The target is a Mov34/MPN/PAD-1 family protein from Bradyrhizobium.

Target sequence: MQGLAAWISSPSLEKLRGDADRFYPNETGGVLTGYWADDANVVITAVMGAGPAAVHKRYSYKHDHVWEAAQIGLEYERSGRTNVYVGDWHTHPDALSGRLSGTDKRALRRVLLSRDARLSKVLMLVLFGRPQEWRADVRVAEFRRVSAWRWRRSLSIESARLQRYD

Starting minibinder sequence: MLTKEEKFRILSALVDDGYSVHVNKGATLEEIIEILIELAEEMGIVIEKEKIIAIFGDPELLAKIMSEHENFDDAVDYIVENYFLKN

Predicted starting complex, target first:
Amino acid sequence: MQGLAAWISSPSLEKLRGDADRFYPNETGGVLTGYWADDANVVITAVMGAGPAAVHKRYSYKHDHVWEAAQIGLEYERSGRTNVYVGDWHTHPDALSGRLSGTDKRALRRVLLSRDARLSKVLMLVLFGRPQEWRADVRVAEFRRVSAWRWRRSLSIESARLQRYD
Amino acid sequence: MLTKEEKFRILSALVDDGYSVHVNKGATLEEIIEILIELAEEMGIVIEKEKIIAIFGDPELLAKIMSEHENFDDAVDYIVENYFLKN
Repeated sequence: MQGLAAWISSPSLEKLRGDADRFYPNETGGVLTGYWADDANVVITAVMGAGPAAVHKRYSYKHDHVWEAAQIGLEYERSGRTNVYVGDWHTHPDALSGRLSGTDKRALRRVLLSRDARLSKVLMLVLFGRPQEWRADVRVAEFRRVSAWRWRRSLSIESARLQRYD
Repeated sequence: MLTKEEKFRILSALVDDGYSVHVNKGATLEEIIEILIELAEEMGIVIEKEKIIAIFGDPELLAKIMSEHENFDDAVDYIVENYFLKN
């Protein structure tokens, strides 16, 4: 139990599950804001749903990145500049697990390469299953060096426990 | 303006996506074809339906390829090289 943990409030988790119910059988998603309390613990203080230009499909979800960036900025100012972007969330309706797809892994890699975000770690929270029965898989992605001979960053993705803090 | 490396990475993500919706969500071959063609268009490449069918329409072949590699990423790379980039 010395692994990674993501902490979320009951109201935030209920918002995610409510959005998942509303868009079922299509995917939905958004962004997570909060802060890293230490190297192993991230606190999710706010969750944002889909923006108006998001695309919801049975097997894919396209973020409204412009809208999401604005919401992240508003939350940053609203929180007194303490709450920052920490990750993404989305749903896999009728899926057996929250396994990340190749598209999900590409998205995580792009976030970690972004100079504007300046992130060393990023969350991906996936709700999977059916209305009123959503389960969550939470993962944390980061780059690791491969070797001194070849400067190549490999993506490391590890599971995190999802815990309530209220 | 896609480099060869960028095209390979996109195709690898698409093969992973096809496998994921097949195994994790129970998508039919017809659904896999539709999803992958649509995603490829969004990412700026064209893939032929016949190439998708050649691998995702043959579950015994796909299972064999997955079993013959030490890890999933190697199997995905093999599929890209031999089913999507060949010819």

Every structure and binding outcome here comes from computation rather than measurement.

## Candidate 1

A13L/E38L places leucines in binder helices 1 and 2. The starting design, which is the initial baseline, has no reliable placement on the target, so its contacts are unknown. The predicted affinity is flagged as down. The candidate also lacks a reliable placement, leaving the decline unexplained.

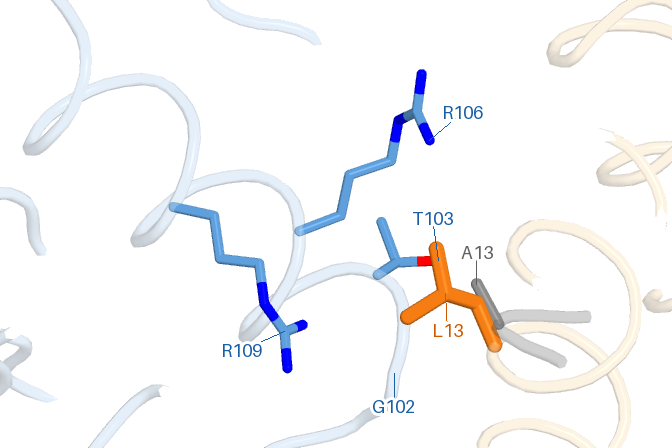
A13L near target Gly102, Thr103 and Arg106, with the old side chain gray, the new one orange and target residues blue. The close-ups each come from a single predicted structure, whose polar contacts are dashed; some don't hold up in repeat predictions, and the text doesn't count them.

## Candidate 2

D17L/E38F replaces acids in binder helices 1 and 2 with hydrophobic residues. Taken as a pair, the changes appear to disfavor binding in the model. Both remove a negative charge, but the docking is too uncertain to show whether that matters.

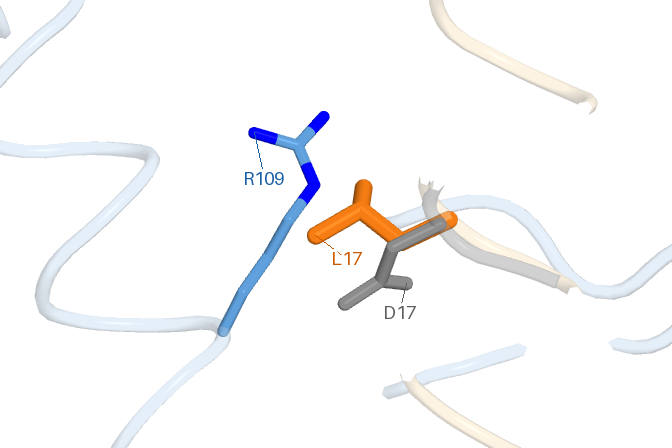
D17L near target Arg109, with the old binder laid onto the new pose.

## Candidate 3

N24F exchanges an amide in binder helix 1 for an aromatic ring. Engineered into the baseline, it is predicted to loosen binding. Phenylalanine cannot form asparagine's side-chain hydrogen bonds, although no dependable structure ties this to the result.

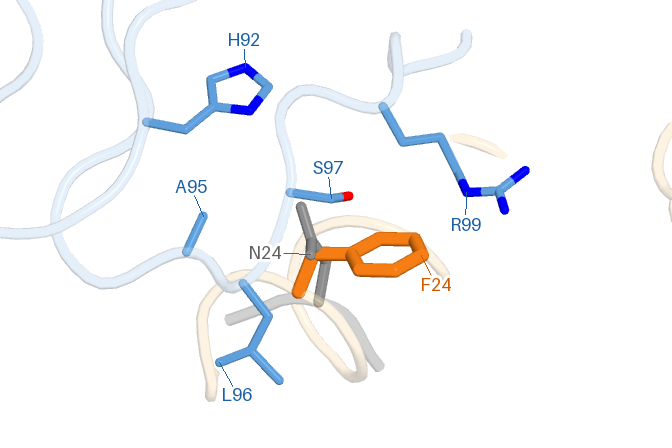
N24F near target Ala95, Leu96, Ser97 and Arg99.

## Candidate 4

I10W/K25V adds bulk and removes a positive charge in binder helix 1. For predicted binding, the pair is detrimental. Valine is a poor helix former, which may contribute, but no contacts can be assigned.

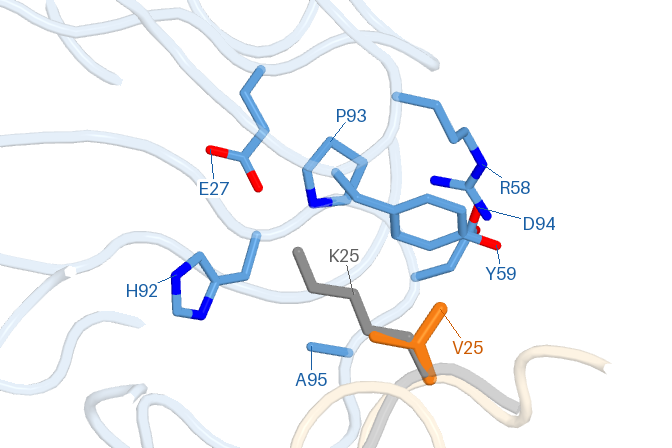
K25V near target Glu27, Tyr59 and His92.

## Candidate 5

I10Y/E38D puts a tyrosine in binder helix 1 and shortens an acid in helix 2. Due to these changes, the modelled interaction is undermined. The binder's position remains uncertain, so the cause is unresolved.

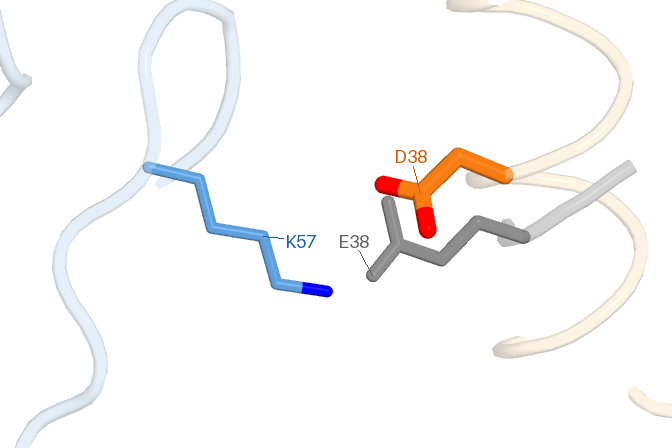
E38D near target Lys57.

## Candidate 6

A27L/E38Y enlarges a binder loop residue and makes the helix 2 acid aromatic. From what the model says, the pair likely diminishes binding. Again there are no trustworthy contacts to interpret, and the starting design remains the baseline.

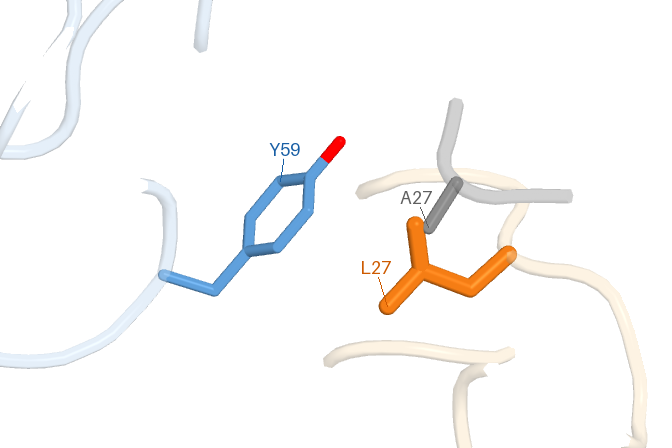
A27L near target Tyr59.

## Candidate 7

I35L/F72E reshapes a hydrophobic side chain in binder helix 2 and replaces a ring with an acid in helix 5. Neither old residue has assignable contacts. The predicted affinity is flagged as sharply up.

The binder now adopts a defined pose, with its Leu35 resting against target Tyr59 and its Glu72 forming a salt bridge to target Arg99. A better hydrophobic fit, the charge pair or both may anchor it. Both changes are carried forward.

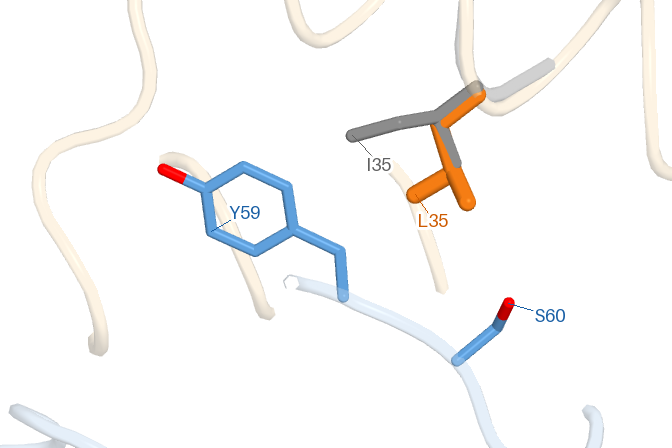
I35L near target Tyr59 and Ser60.

## Candidate 8

R9D reverses a charge in binder helix 1, where Arg9 lies close to the likewise positive target Arg106. Taken on its own, R9D appears to favor binding strongly in the model.

Binder Asp9 forms a salt bridge with target Arg106, while binder Asp16 loses one with target Lys105. Replacing repulsion with attraction probably outweighs that loss. R9D joins the baseline.

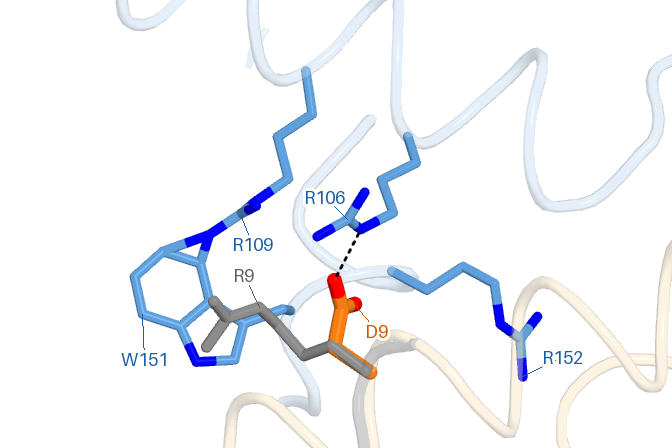
R9D near target Arg106, Arg109 and Arg152.

## Candidate 9

E31W/L35W installs two tryptophans in binder helix 2, where Glu31 and Leu35 both lie against target Tyr59 and Glu31 also hydrogen-bonds to it. Engineered into the baseline, the pair is predicted to loosen binding greatly.

The binder can no longer be placed reliably. The large rings may crowd the space around target Tyr59, and neither is kept.

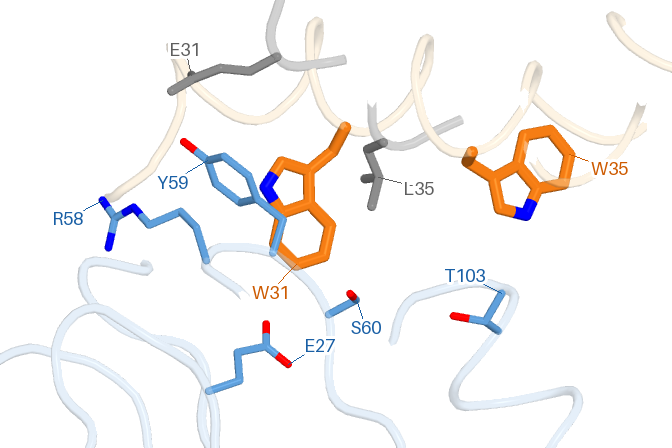
E31W/L35W near target Arg58, Tyr59 and Ser60, with the variant laid onto the earlier design's pose.

## Candidate 10

N24Q/K25H alters neighbours in binder helix 1. Asn24 hydrogen-bonds to target Leu96 and Ser97, while Lys25 forms a salt bridge with target Glu27 and contacts target Tyr59, His92 and Ala95. For predicted binding, the pair is about neutral.

Binder Gln24 keeps the hydrogen bonds and reaches target Arg99. Binder His25 loses target Glu27 and His92 but hydrogen-bonds to the backbone of target Pro93. Gains and losses may cancel, and the baseline stands.

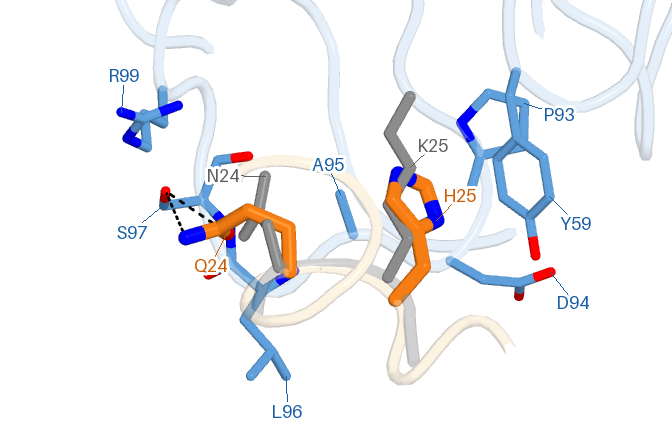
N24Q/K25H near target Tyr59, Pro93, Leu96 and Ser97.

## Candidate 11

A13S/D16L alters binder helix 1, where Ala13 sits against target Gly102 and Thr103. Binder Asp16 pairs with target Arg99 and hydrogen-bonds to the backbone of target Gly102. Due to these changes, the modelled interaction is severely undermined.

Binder Ser13 hydrogen-bonds to target Gly102 and Arg106, but Leu16 offers only packing, against target Ser101, Gly102 and Lys105. The bridge from binder Asp9 to target Arg106 also disappears. Lost charge pairing is a plausible cause, although neither change is isolated.

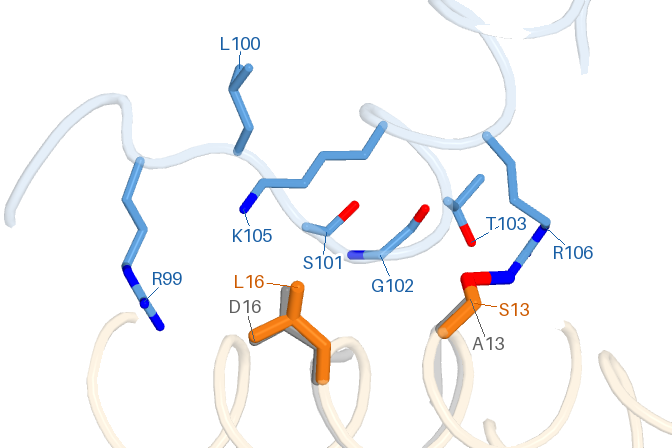
A13S/D16L near target Arg99, Gly102, Lys105 and Arg106.

## Candidate 12

K25R/D74Q replaces two salt-bridging binder residues: Lys25 in helix 1, paired with target Glu27, and Asp74 in helix 5, paired with target Arg153. From what the model says, the combination likely enhances binding.

Binder Arg25 retains the lysine's contacts and adds hydrogen bonds to the backbones of target Arg58 and Pro93, whereas Gln74 makes no persistent contact. The extra hydrogen-bond donors of arginine may outweigh both the nearby positive charge of target Arg58 and the lost bridge, though the two changes are not separated. Both enter the baseline.

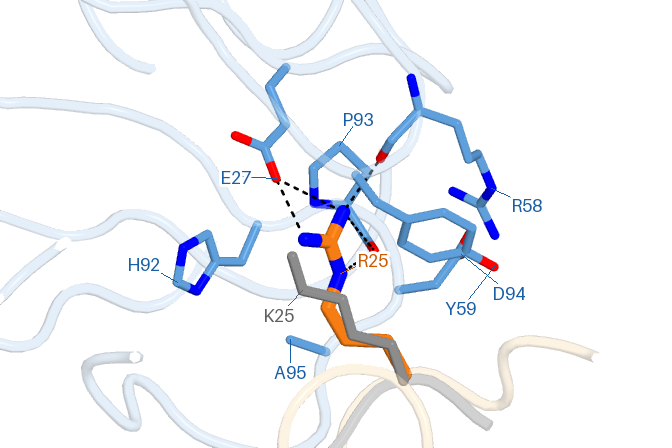
K25R near target Glu27, Arg58, Tyr59 and Pro93.

## Candidate 13

D17E/E31F alters binder helices 1 and 2. Asp17 hydrogen-bonds to target Ser101, Gly102 and Thr103, and Glu31 hydrogen-bonds to and leans on target Tyr59. The predicted affinity is flagged as sharply down.

Binder Glu17 keeps its other bonds but misses the target Gly102 backbone, as does neighbouring Asp16. Binder Phe31 touches target Tyr59 without a hydrogen bond. The longer acid may fit poorly, the tyrosine may need a polar partner, or both.

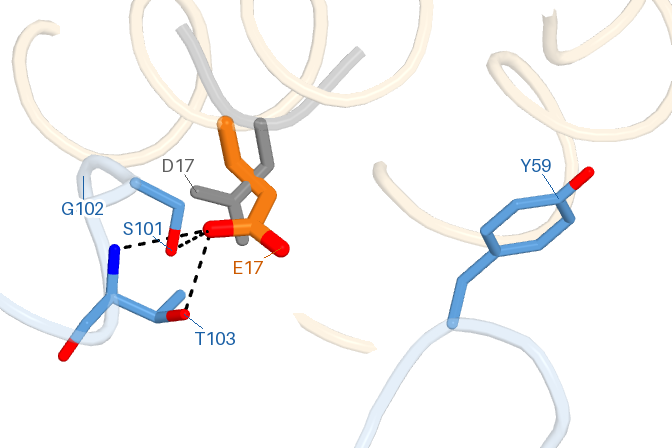
D17E near target Ser101, Gly102 and Thr103.

## Candidate 14

D9F/D16Q removes two acids from binder helix 1. In this baseline Asp9 only grazes target Arg106, while Asp16 engages target Arg99 and Gly102. Taken together, the changes appear to disfavor binding in the model.

Binder Phe9 meets target Trp151 and Arg152. Binder Gln16 still touches target Gly102 but loses the salt bridge and backbone hydrogen bond, and binder Ser20 loses its bond to target Arg99. The added packing seemingly cannot replace these polar contacts.

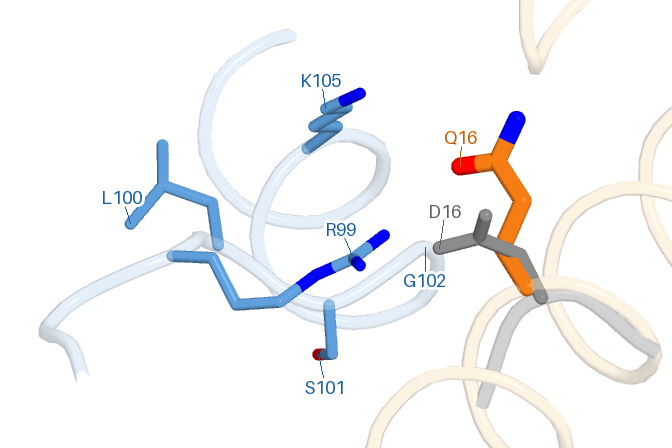
D16Q near target Arg99, Gly102 and Lys105.

## Candidate 15

R25Q/M43E replaces binder Arg25, whose partners include target Glu27, Arg58 and Pro93, and binder Met43 in helix 2, which touches target Thr103. Engineered into the baseline, the pair is predicted to roughly preserve binding.

Binder Gln25 retains only target Tyr59, Pro93 and Ala95, while Glu43 gains a salt bridge with target Arg106. That bridge may offset the one lost at target Glu27. The baseline is unchanged.

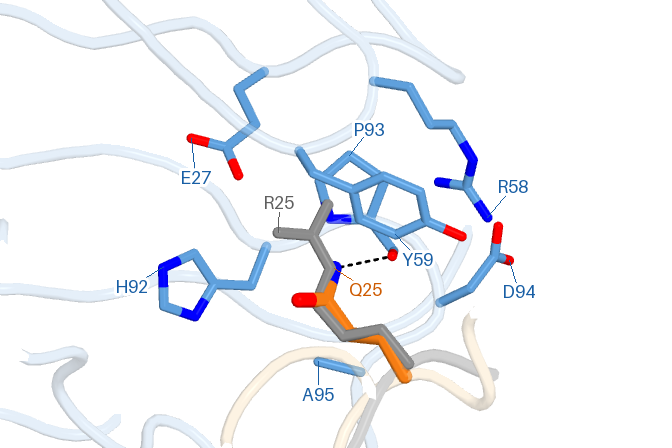
R25Q near target Glu27, Tyr59, Pro93 and Ala95.

## Candidate 16

D17Y/E30S replaces binder Asp17, hydrogen-bonded to target Ser101 through Thr103, and binder Glu30 in helix 2, which has no stable target contact. For predicted binding, the pair is detrimental.

Binder Tyr17 lies against target Ser101 and Thr103 and bonds to the target Tyr59 backbone, while Ser30 remains unengaged. Loss of the aspartate's hydrogen-bond network is the likeliest explanation.

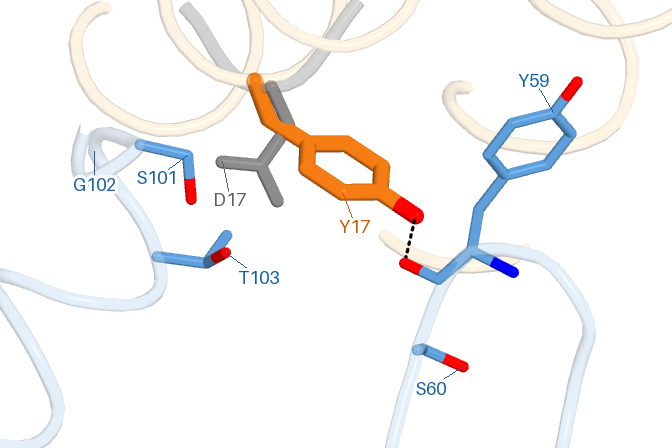
D17Y near target Tyr59, Ser101 and Thr103.

## Candidate 17

A13I/Y19F alters binder helix 1, where Ala13 fits against target Gly102, Thr103 and Arg106, and Tyr19 against target Arg99. Due to these changes, the modelled interaction is undermined.

Binder Phe19 keeps its contact, but Ile13 loses target Thr103, and binder Asp16 loses its bond to the target Gly102 backbone. The branched isoleucine may disturb a close fit, though the missing tyrosine hydroxyl could also matter.

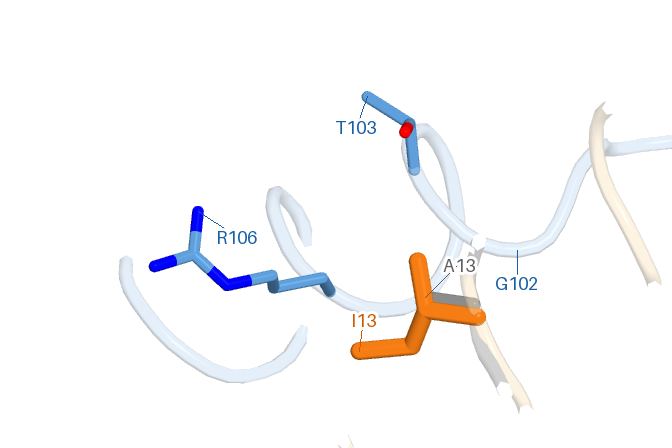
A13I near target Gly102, Thr103 and Arg106.

## Candidate 18

L14V/D17Y alters binder helix 1 at Leu14, which lacks a consistent target contact, and Asp17, the partner of target Ser101 through Thr103. From what the model says, the pair likely diminishes binding.

Binder Val14 stays unengaged, and Tyr17 again trades the aspartate's hydrogen bonds for one to the target Tyr59 backbone. A decline with two different companion changes points toward D17Y as the cause.

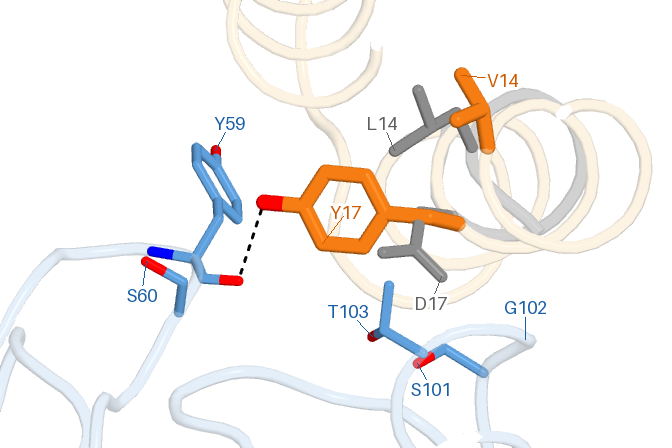
L14V/D17Y near target Tyr59, Ser101 and Thr103.

## Resulting design

The best design overall is candidate 12, which carries R9D/K25R/I35L/F72E/D74Q. Its interface is confidently modelled, and its predicted binding is far better than that of the start.

Final sequence: MLTKEEKFDILSALVDDGYSVHVNRGATLEEIIELLIELAEEMGIVIEKEKIIAIFGDPELLAKIMSEHENEDQAVDYIVENYFLKN

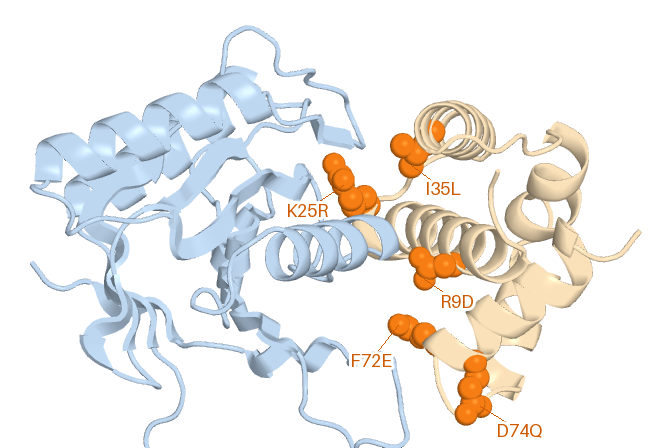
The whole final complex, with the target pale blue, the binder pale orange and side chains that differ from the start as orange spheres.

The predictions favor an interface carried by binder helix 1. Aspartates at positions 16 and 17 suit target Arg99 and the hydrogen-bond donors of target Ser101 through Thr103, while a small Ala13 allows close approach. An amide at binder position 24 suits target Leu96 and Ser97. Binder position 25 takes a sizeable hydrogen-bond donor, arginine in the best design, with histidine and glutamine tolerated alongside other changes.

Around this core, the models favor binder Glu31 and Leu35 against target Tyr59. They also favor acids facing the target's basic residues, with binder Glu5, Glu38 and Glu72 meeting target Arg152, Lys57 and Arg99, respectively. They argue against a positive charge at binder position 9, larger residues at 13 or 17, loss of the acid at 16, and bulky aromatics at 31 and 35. Of these cautions, only the first rests on an isolated change.